# Editing a nanobody against a Haloferacales ferredoxin subunit

The target was the ferredoxin subunit of a nitrite reductase or ring-hydroxylating dioxygenase from Haloferacales, or possibly one domain of it.

Target sequence: MTRVRVADADAFDDGSRAVVTLNGHEIAVVNHDGECYAILNRCAHDGGSLDEGKVHGRLVADVTEPGERDVERFCEDPSITCPLHGWEYDLETGVHVGDGGIQLPTFDVVEADGDLYVTDGDASD

Starting nanobody (VHH): QLQLVESGGGLVQAGGSMRLSCAASRNIINDLIGWHRQAPGKQRELVAKIFNSNTRYADSVKGRFTISRDNTKNTVYLQMNSLKVEDTAVYYCAARDPNENVRYWGQGTQVTVSS

The two are predicted to dock like this:
């Protein structure tokens, strides 16, 4: 399994982002609320650079009873919005919000010996 | 519409193990599934989540808890090992289709860890 170094883990805090290349894939890496995410850095629509996009929590309705909606909340799962045409991707899954037939590859971010890495072989989506 | 039913909670001694189950009313293969917990007087917090083969864990449970799923049974599990009194809480299963802006919750199952 091949990997590429992103940063010192302690220096890559909330709101940090980077772009790395692993085996020909340009990958956007972001930290949101202390969690790191890695996604292909190319919007499926028109090739926009996702690392330049806006990262934000997703607004969802929490439901405990069938057929009812509760108060809308930002959930812990963030999305990133391509700056060119506003396509939004769930950072955990790579799925385009609104069209589940479109999904970008995501990658694992791991910490080893105080450094962050993106690992190869997990882009199989 | 998605209904979630948790089971498997109860009383367990510190250092023990317990497995929670979350049964879904439909196929959840494409959903992001999470376990959350709420201790008395505290806010509900994420414990673990899973999408496909990707898992994430709260720091307080890493190395002790394992989330998994059986897509043939539409069921998600939380294996809890090396339980501590601090793990005492109501545990909730939540599911979200990443393509939608709705998150469904179960009614919760009580886990009580005694010293």
């Amino acid at each position: 399994m091949t990997r590429v170094r992103v940063a010192d883990a302690d220096a890559f805090d909330d709101g940090s982002r980077a772009v790395v290349t692993l085996n020909g894939h340009e990958i956007a890496v972001v930290n949101h609320d202390g969690e790191c995410y890695a996604i292909l850095n190319r919007c499926a629509h028109d090739g926009g650079s996702l690392d330049e996009g806006k990262v934000h929590g997703r607004l969802v309705a929490d439901v405990t009873e069938p057929g009812e909606r509760d108060v809308e909340r930002f959930c812990e799962d963030p999305s990133i919005t391509c700056p060119l045409h506003g396509w939004e991707y769930d950072l955990e899954t790579g799925v385009h919000v609104g069209d589940g037939g479109i999904q970008l590859p995501t990658f694992d971010v791991v910490e080893a010996d105080g450094d962050l890495y993106v690992t190869d072989g997990d882009a199989s989506d | 519409q998605l209904q979630l039913v948790e089971s498997g909670g109860g009383l367990v001694q510190a250092g023990g193990s317990m497995r929670l189950s979350c049964a879904a009313s439909r196929n959840i293969i494409n959903d992001l599934i999470g376990w959350h917990r709420q201790a008395p007087g505290k806010q509900r917090e994420l414990v673990a989540k899973i999408f496909n083969s990707n898992t994430r864990y709260a720091d307080s449970v890493k190395g002790r808890f394992t989330i998994s799923r059986d897509n043939t049974k539409n069921t998600v599990y939380l294996q809890m090992n090396s339980l501590k009194v601090e793990d005492t809480a109501v545990y909730y299963c939540a599911a979200r289709d990443p393509n939608e802006n709705v998150r469904y919750w179960g009614q919760g199952t009580q886990v009580t860890v005694s010293s």

The site was an acidic surface of strands and loops. The binder's CDR3 paired with the backbone of a target strand at Ala61 and Val63, while its basic side chains met target Glu35, Asp62, Glu76, Asp77, Asp90 and Glu92. Numbering runs sequentially along each chain, following no antibody scheme.

All structures and binding effects here were computed, not measured. Each variant was made from, and compared with, the best design so far, called the parent.

1. F51A was predicted to be harmful. In the parent, Phe51 of CDR2 rested its ring against target Thr93. Alanine probably left that surface uncovered, but the variant could not be placed reliably on the target, so its contacts were unknown.

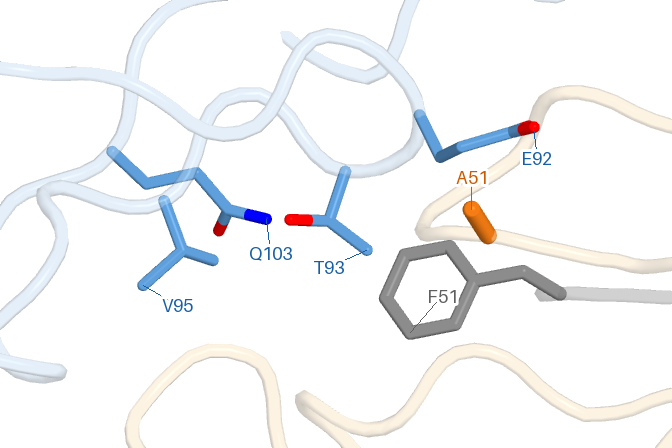
F51A near target Glu92, Thr93 and Val95, with the old side chain gray, the new one orange and target residues blue. Throughout, dashed lines are the polar contacts of just the one model drawn; the discussion ignores those that don't recur across predictions.

2. P98L was expected to hurt binding greatly. Pro98 in CDR3 had lain against target Thr93 and Val95, with its backbone hydrogen-bonded to target Arg58. No dependable arrangement emerged for leucine. Proline restricts backbone motion, so its compact ring may have helped shape the loop to this surface.

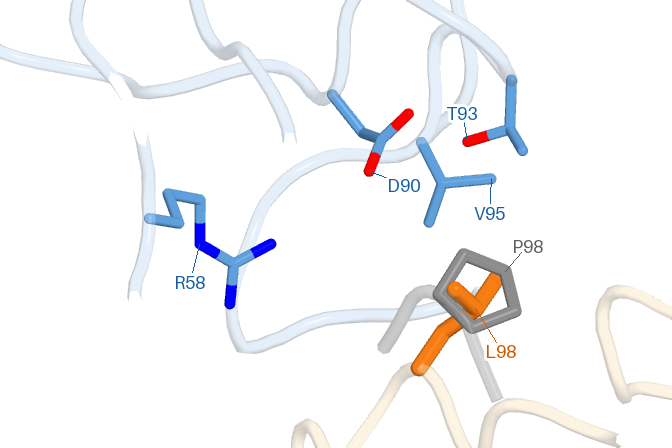
P98L beside target Arg58, Asp90, Thr93 and Val95.

3. With F51K, predicted binding was weaker. The model gave no trustworthy position for the lysine that replaced the ring on target Thr93. Together with the alanine result, this suggested that the spot favored a broad nonpolar side chain, despite the acidic residues nearby.

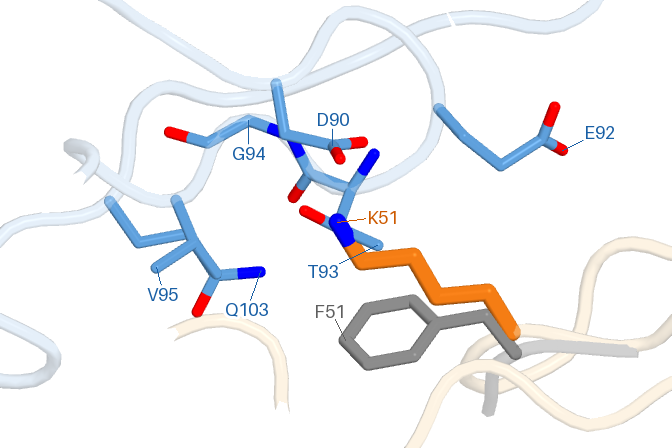
F51K overlaid on the parent's pose, near target Asp90, Glu92, Thr93 and Val95.

4. N52R/N54R was predicted to bind much more tightly and became the parent. Both CDR2 asparagines had only grazed the target. Arg52 now lay against target Asp125, while Arg54 formed salt bridges with target Glu92 and Asp108 and hydrogen-bonded to the Glu92 backbone. Binder Lys49 lost its own bridge to Glu92. Long, positive side chains plausibly reached acids that asparagine could not, though neither edit could be credited separately.

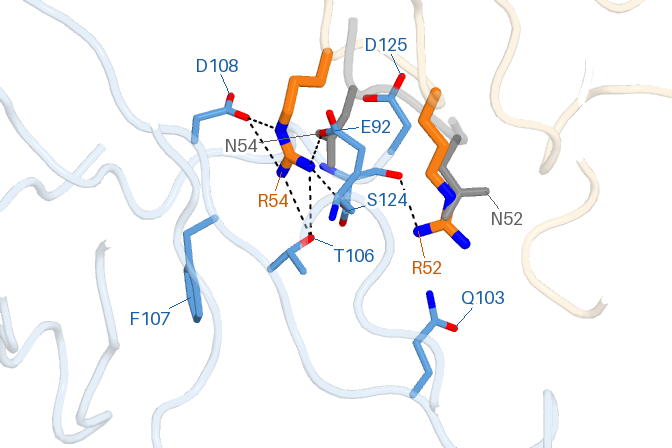
N52R/N54R with target Glu92, Gln103, Thr106, Phe107, Asp108 and Asp125.

5. N99S improved predicted binding and was carried forward with the two arginines. Binder Asn99 had touched target Gly100, whereas serine made a backbone-to-backbone hydrogen bond with target Gly98. The smaller side chain may have let the loops settle together. Elsewhere, binder Lys49 regained its salt bridge to target Glu92 as Arg54 lost its own, and binder Arg52 gained a hydrogen bond to target Gln103.

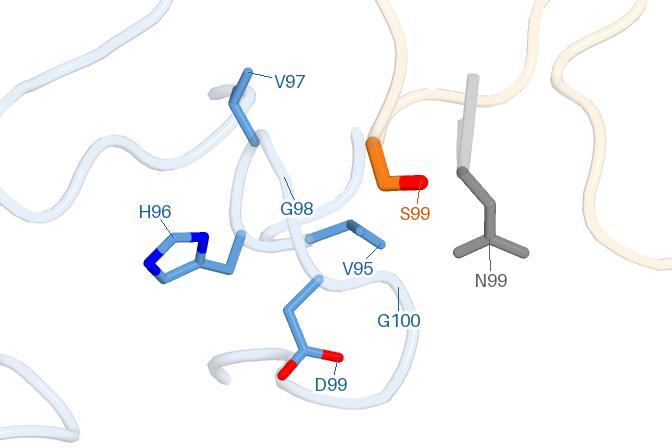
N99S beside the target loop from Val95 to Gly100.

6. N101D reduced predicted binding. Binder residue 101 kept its backbone bond to target Ala61 and traded a hydrogen bond with target Arg58 for a salt bridge, while binder Arg52 lost its bond to target Gln103. A new charge pair need not be a net gain: an added negative charge may have been costly on such an acidic target.

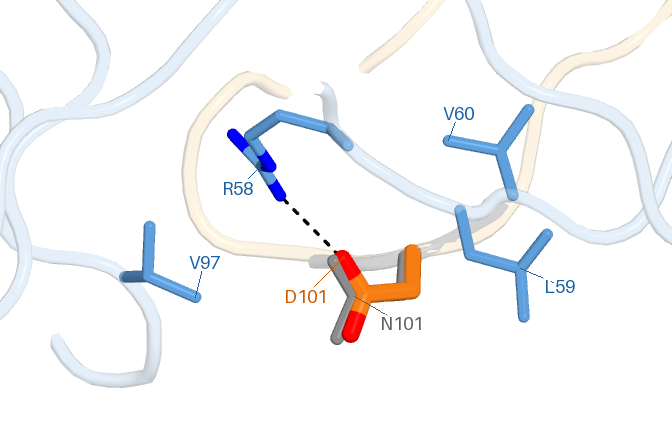
N101D near target Arg58, Leu59, Val60 and Val97.

7. S99T/R103L was expected to hurt. Binder Thr99 touched target Gly100 but lacked serine's backbone bond to Gly98. Binder Leu103 kept the backbone pairing with target Ala61 and Val63, yet gave up arginine's salt bridges to target Asp62 and Glu76 and its packing against Val60 and Cys75. Either edit could have been responsible.

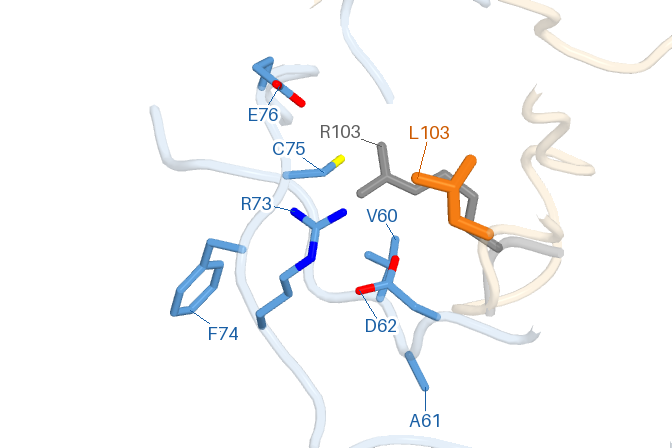
R103L among target Val60, Asp62, Cys75 and Glu76.

8. R103N was predicted to bind more weakly. Asparagine preserved the strand pairing and hydrogen-bonded to target Asp62, but both of this position's salt bridges disappeared. A short, neutral polar group apparently could not replace a charged one that spanned two acids.

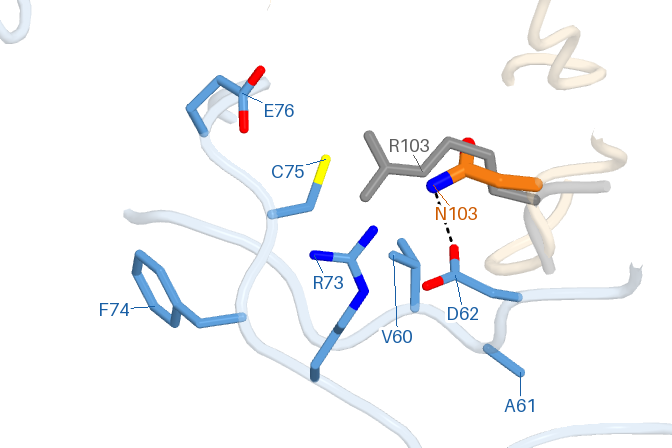
R103N with target Val60, Ala61, Asp62 and Glu76.

9. R103W was predicted to be harmful. Tryptophan retained the backbone bonds and the contact with target Val60, but not the bridges to Asp62 and Glu76, suggesting that bulk could not stand in for charge. As in the previous two variants, binder Lys49 also lost its bridge to target Glu92, so the cost may not have been purely local.

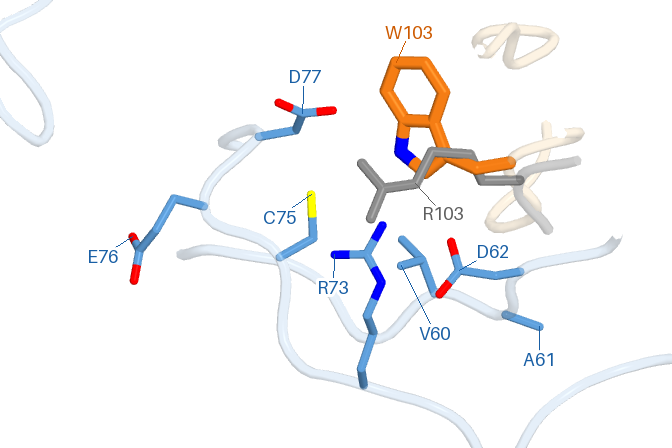
R103W near target Val60, Asp62, Cys75 and Glu76.

10. With L32G, predicted binding was far weaker. Leu32 in CDR1 had leaned on target Glu92, and glycine made no lasting contact. Binder Arg56 also lost its packing against Glu92 and its hydrogen bond to the backbone of target Cys36. Leucine may have supported this whole patch, and glycine may also have loosened the binder's backbone.

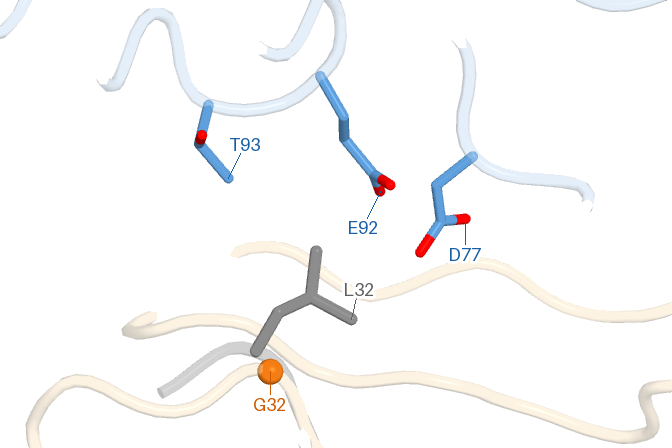
L32G facing target Asp77, Glu92 and Thr93.

11. R56H/Y104E was predicted to be very harmful. Arg56 in CDR2 had bridged target Glu35 and Glu92, bonded to the Cys36 backbone and lain against Tyr37. The shorter, usually neutral histidine merely brushed Glu35. Binder Glu104 still touched target Val63, as tyrosine had. The lost contacts pointed to position 56, although the added acid could also have contributed.

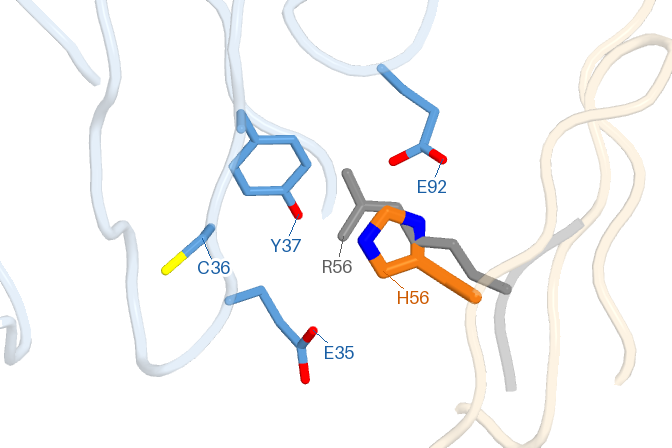
R56H beside target Glu35, Cys36, Tyr37 and Glu92.

12. Predicted binding was reduced by R52G/N101Y. Glycine removed the hydrogen bond from binder Arg52 to target Gln103 and offered no stable replacement. Binder Tyr101 kept the backbone bond to target Ala61 and reached Val97, but lost the hydrogen bond to Arg58. The new nonpolar contact seemingly did not offset the combined losses.

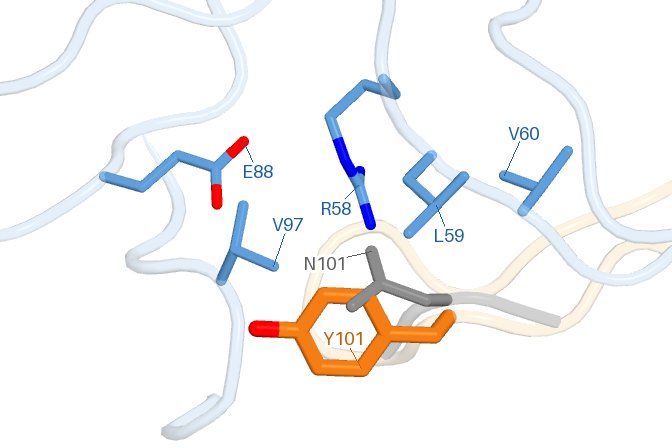
N101Y near target Arg58, Val60, Glu88 and Val97.

13. L32Q/S99P was predicted to bind much more weakly. Binder Pro99 kept the backbone bond to target Gly98 and nestled against target Val95, Gly98, Asp99 and Gly100. Binder Gln32, however, only skimmed target Asp77 and Glu92. Losing leucine was a plausible cause, given L32G, but proline's effect was not isolated.

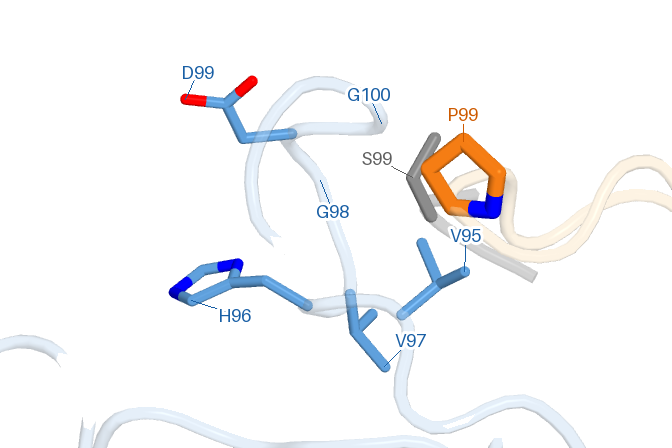
S99P against the target loop from Val95 to Gly100.

14. P98Q/R103N was expected to hurt. Binder Gln98 stayed against target Thr93 and Val95 and hydrogen-bonded to Thr93, but the backbone bond to Arg58 was lost. Binder Asn103 again had a hydrogen bond to target Asp62 in place of two salt bridges. Since R103N alone had weakened predicted binding, glutamine's share remained unclear.

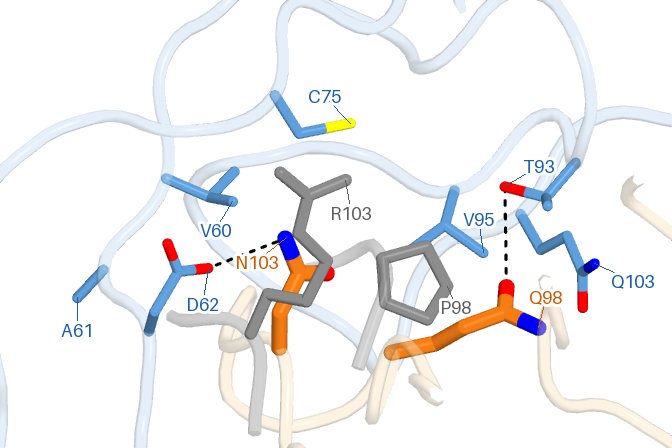
P98Q/R103N with target Val60, Asp62, Thr93 and Val95.

15. R52L sharply reduced predicted binding. Leucine's side chain could supply neither arginine's hydrogen bond to target Gln103 nor its positive charge, and the variant had no reliable modelled placement. The contacts did not explain why it fared worse than the variant carrying glycine here.

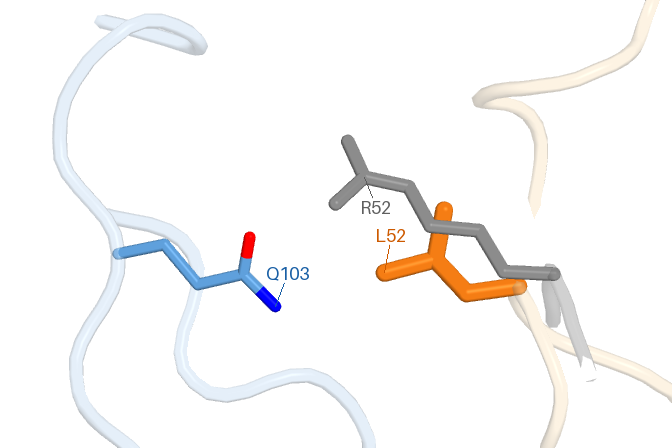
R52L overlaid on the parent's pose, beside target Gln103.

16. R54F/R56K was predicted to be very harmful. In the parent, Arg54 had bridged target Asp108 and hydrogen-bonded to Thr106 and the backbones of Glu92 and Phe107. Phenylalanine hardly reached the target, and binder Lys56 made only glancing contact with target Glu35 and Glu92. Lysine's charge thus did not preserve the network, perhaps because it lacks arginine's broad, flat hydrogen-bonding group. The two edits' costs could not be separated.

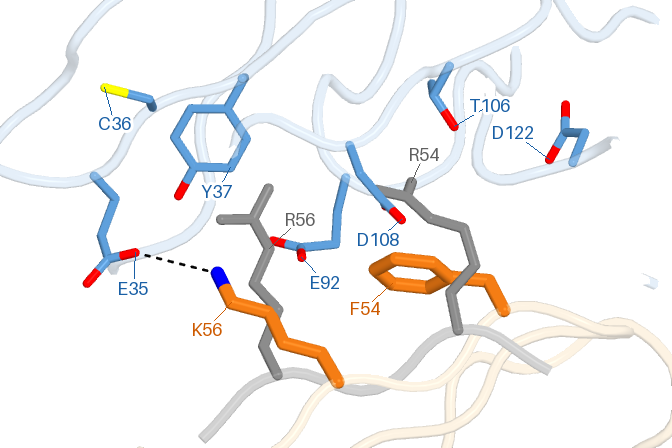
R54F/R56K near target Glu35, Tyr37, Glu92, Thr106 and Asp108.

The best design overall was variant 5, carrying N52R/N54R/N99S. Its predicted binding was much stronger than that of the starting nanobody, and its interface was modelled with confidence.

Final sequence: QLQLVESGGGLVQAGGSMRLSCAASRNIINDLIGWHRQAPGKQRELVAKIFRSRTRYADSVKGRFTISRDNTKNTVYLQMNSLKVEDTAVYYCAARDPSENVRYWGQGTQVTVSS

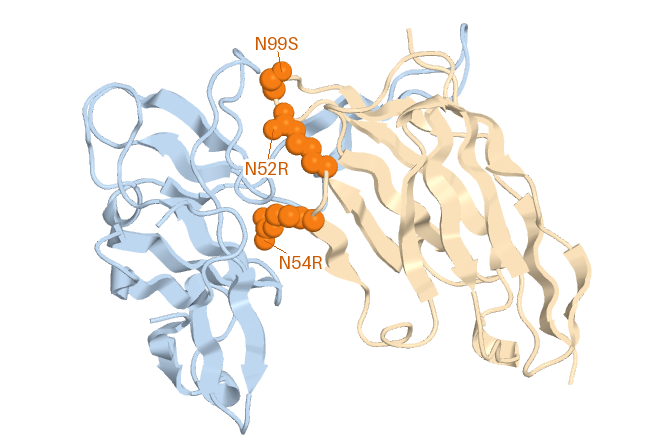
The final complex, with the target pale blue, the binder pale orange and the side chains changed by N52R/N54R/N99S as orange spheres.

For this target, the predictions favored long, positive side chains able to make several polar contacts. In CDR2, that meant arginine at 52 by target Gln103, at 54 by target Thr106 and Asp108, and at 56 between target Glu35 and Glu92, although 54 and 56 were only changed in paired edits. In CDR3, it meant Arg103 spanning target Asp62 and Glu76. Binder Lys49 and Arg96 made further salt bridges but were never edited.

The predictions also favored nonpolar support from binder Leu32 on target Glu92, and from binder Phe51 and Pro98 around target Thr93. A small serine suited binder position 99, and a neutral asparagine suited 101, beside target Arg58. Backbone bonds from binder Asn101, Arg103 and Trp105 held the target strand at Ala61 and Val63.

The changes to avoid, by these predictions, were replacing the interface arginines, trimming Leu32 or Phe51, putting leucine at 98, and adding charge at 51 or 101 simply because an opposite charge lay nearby.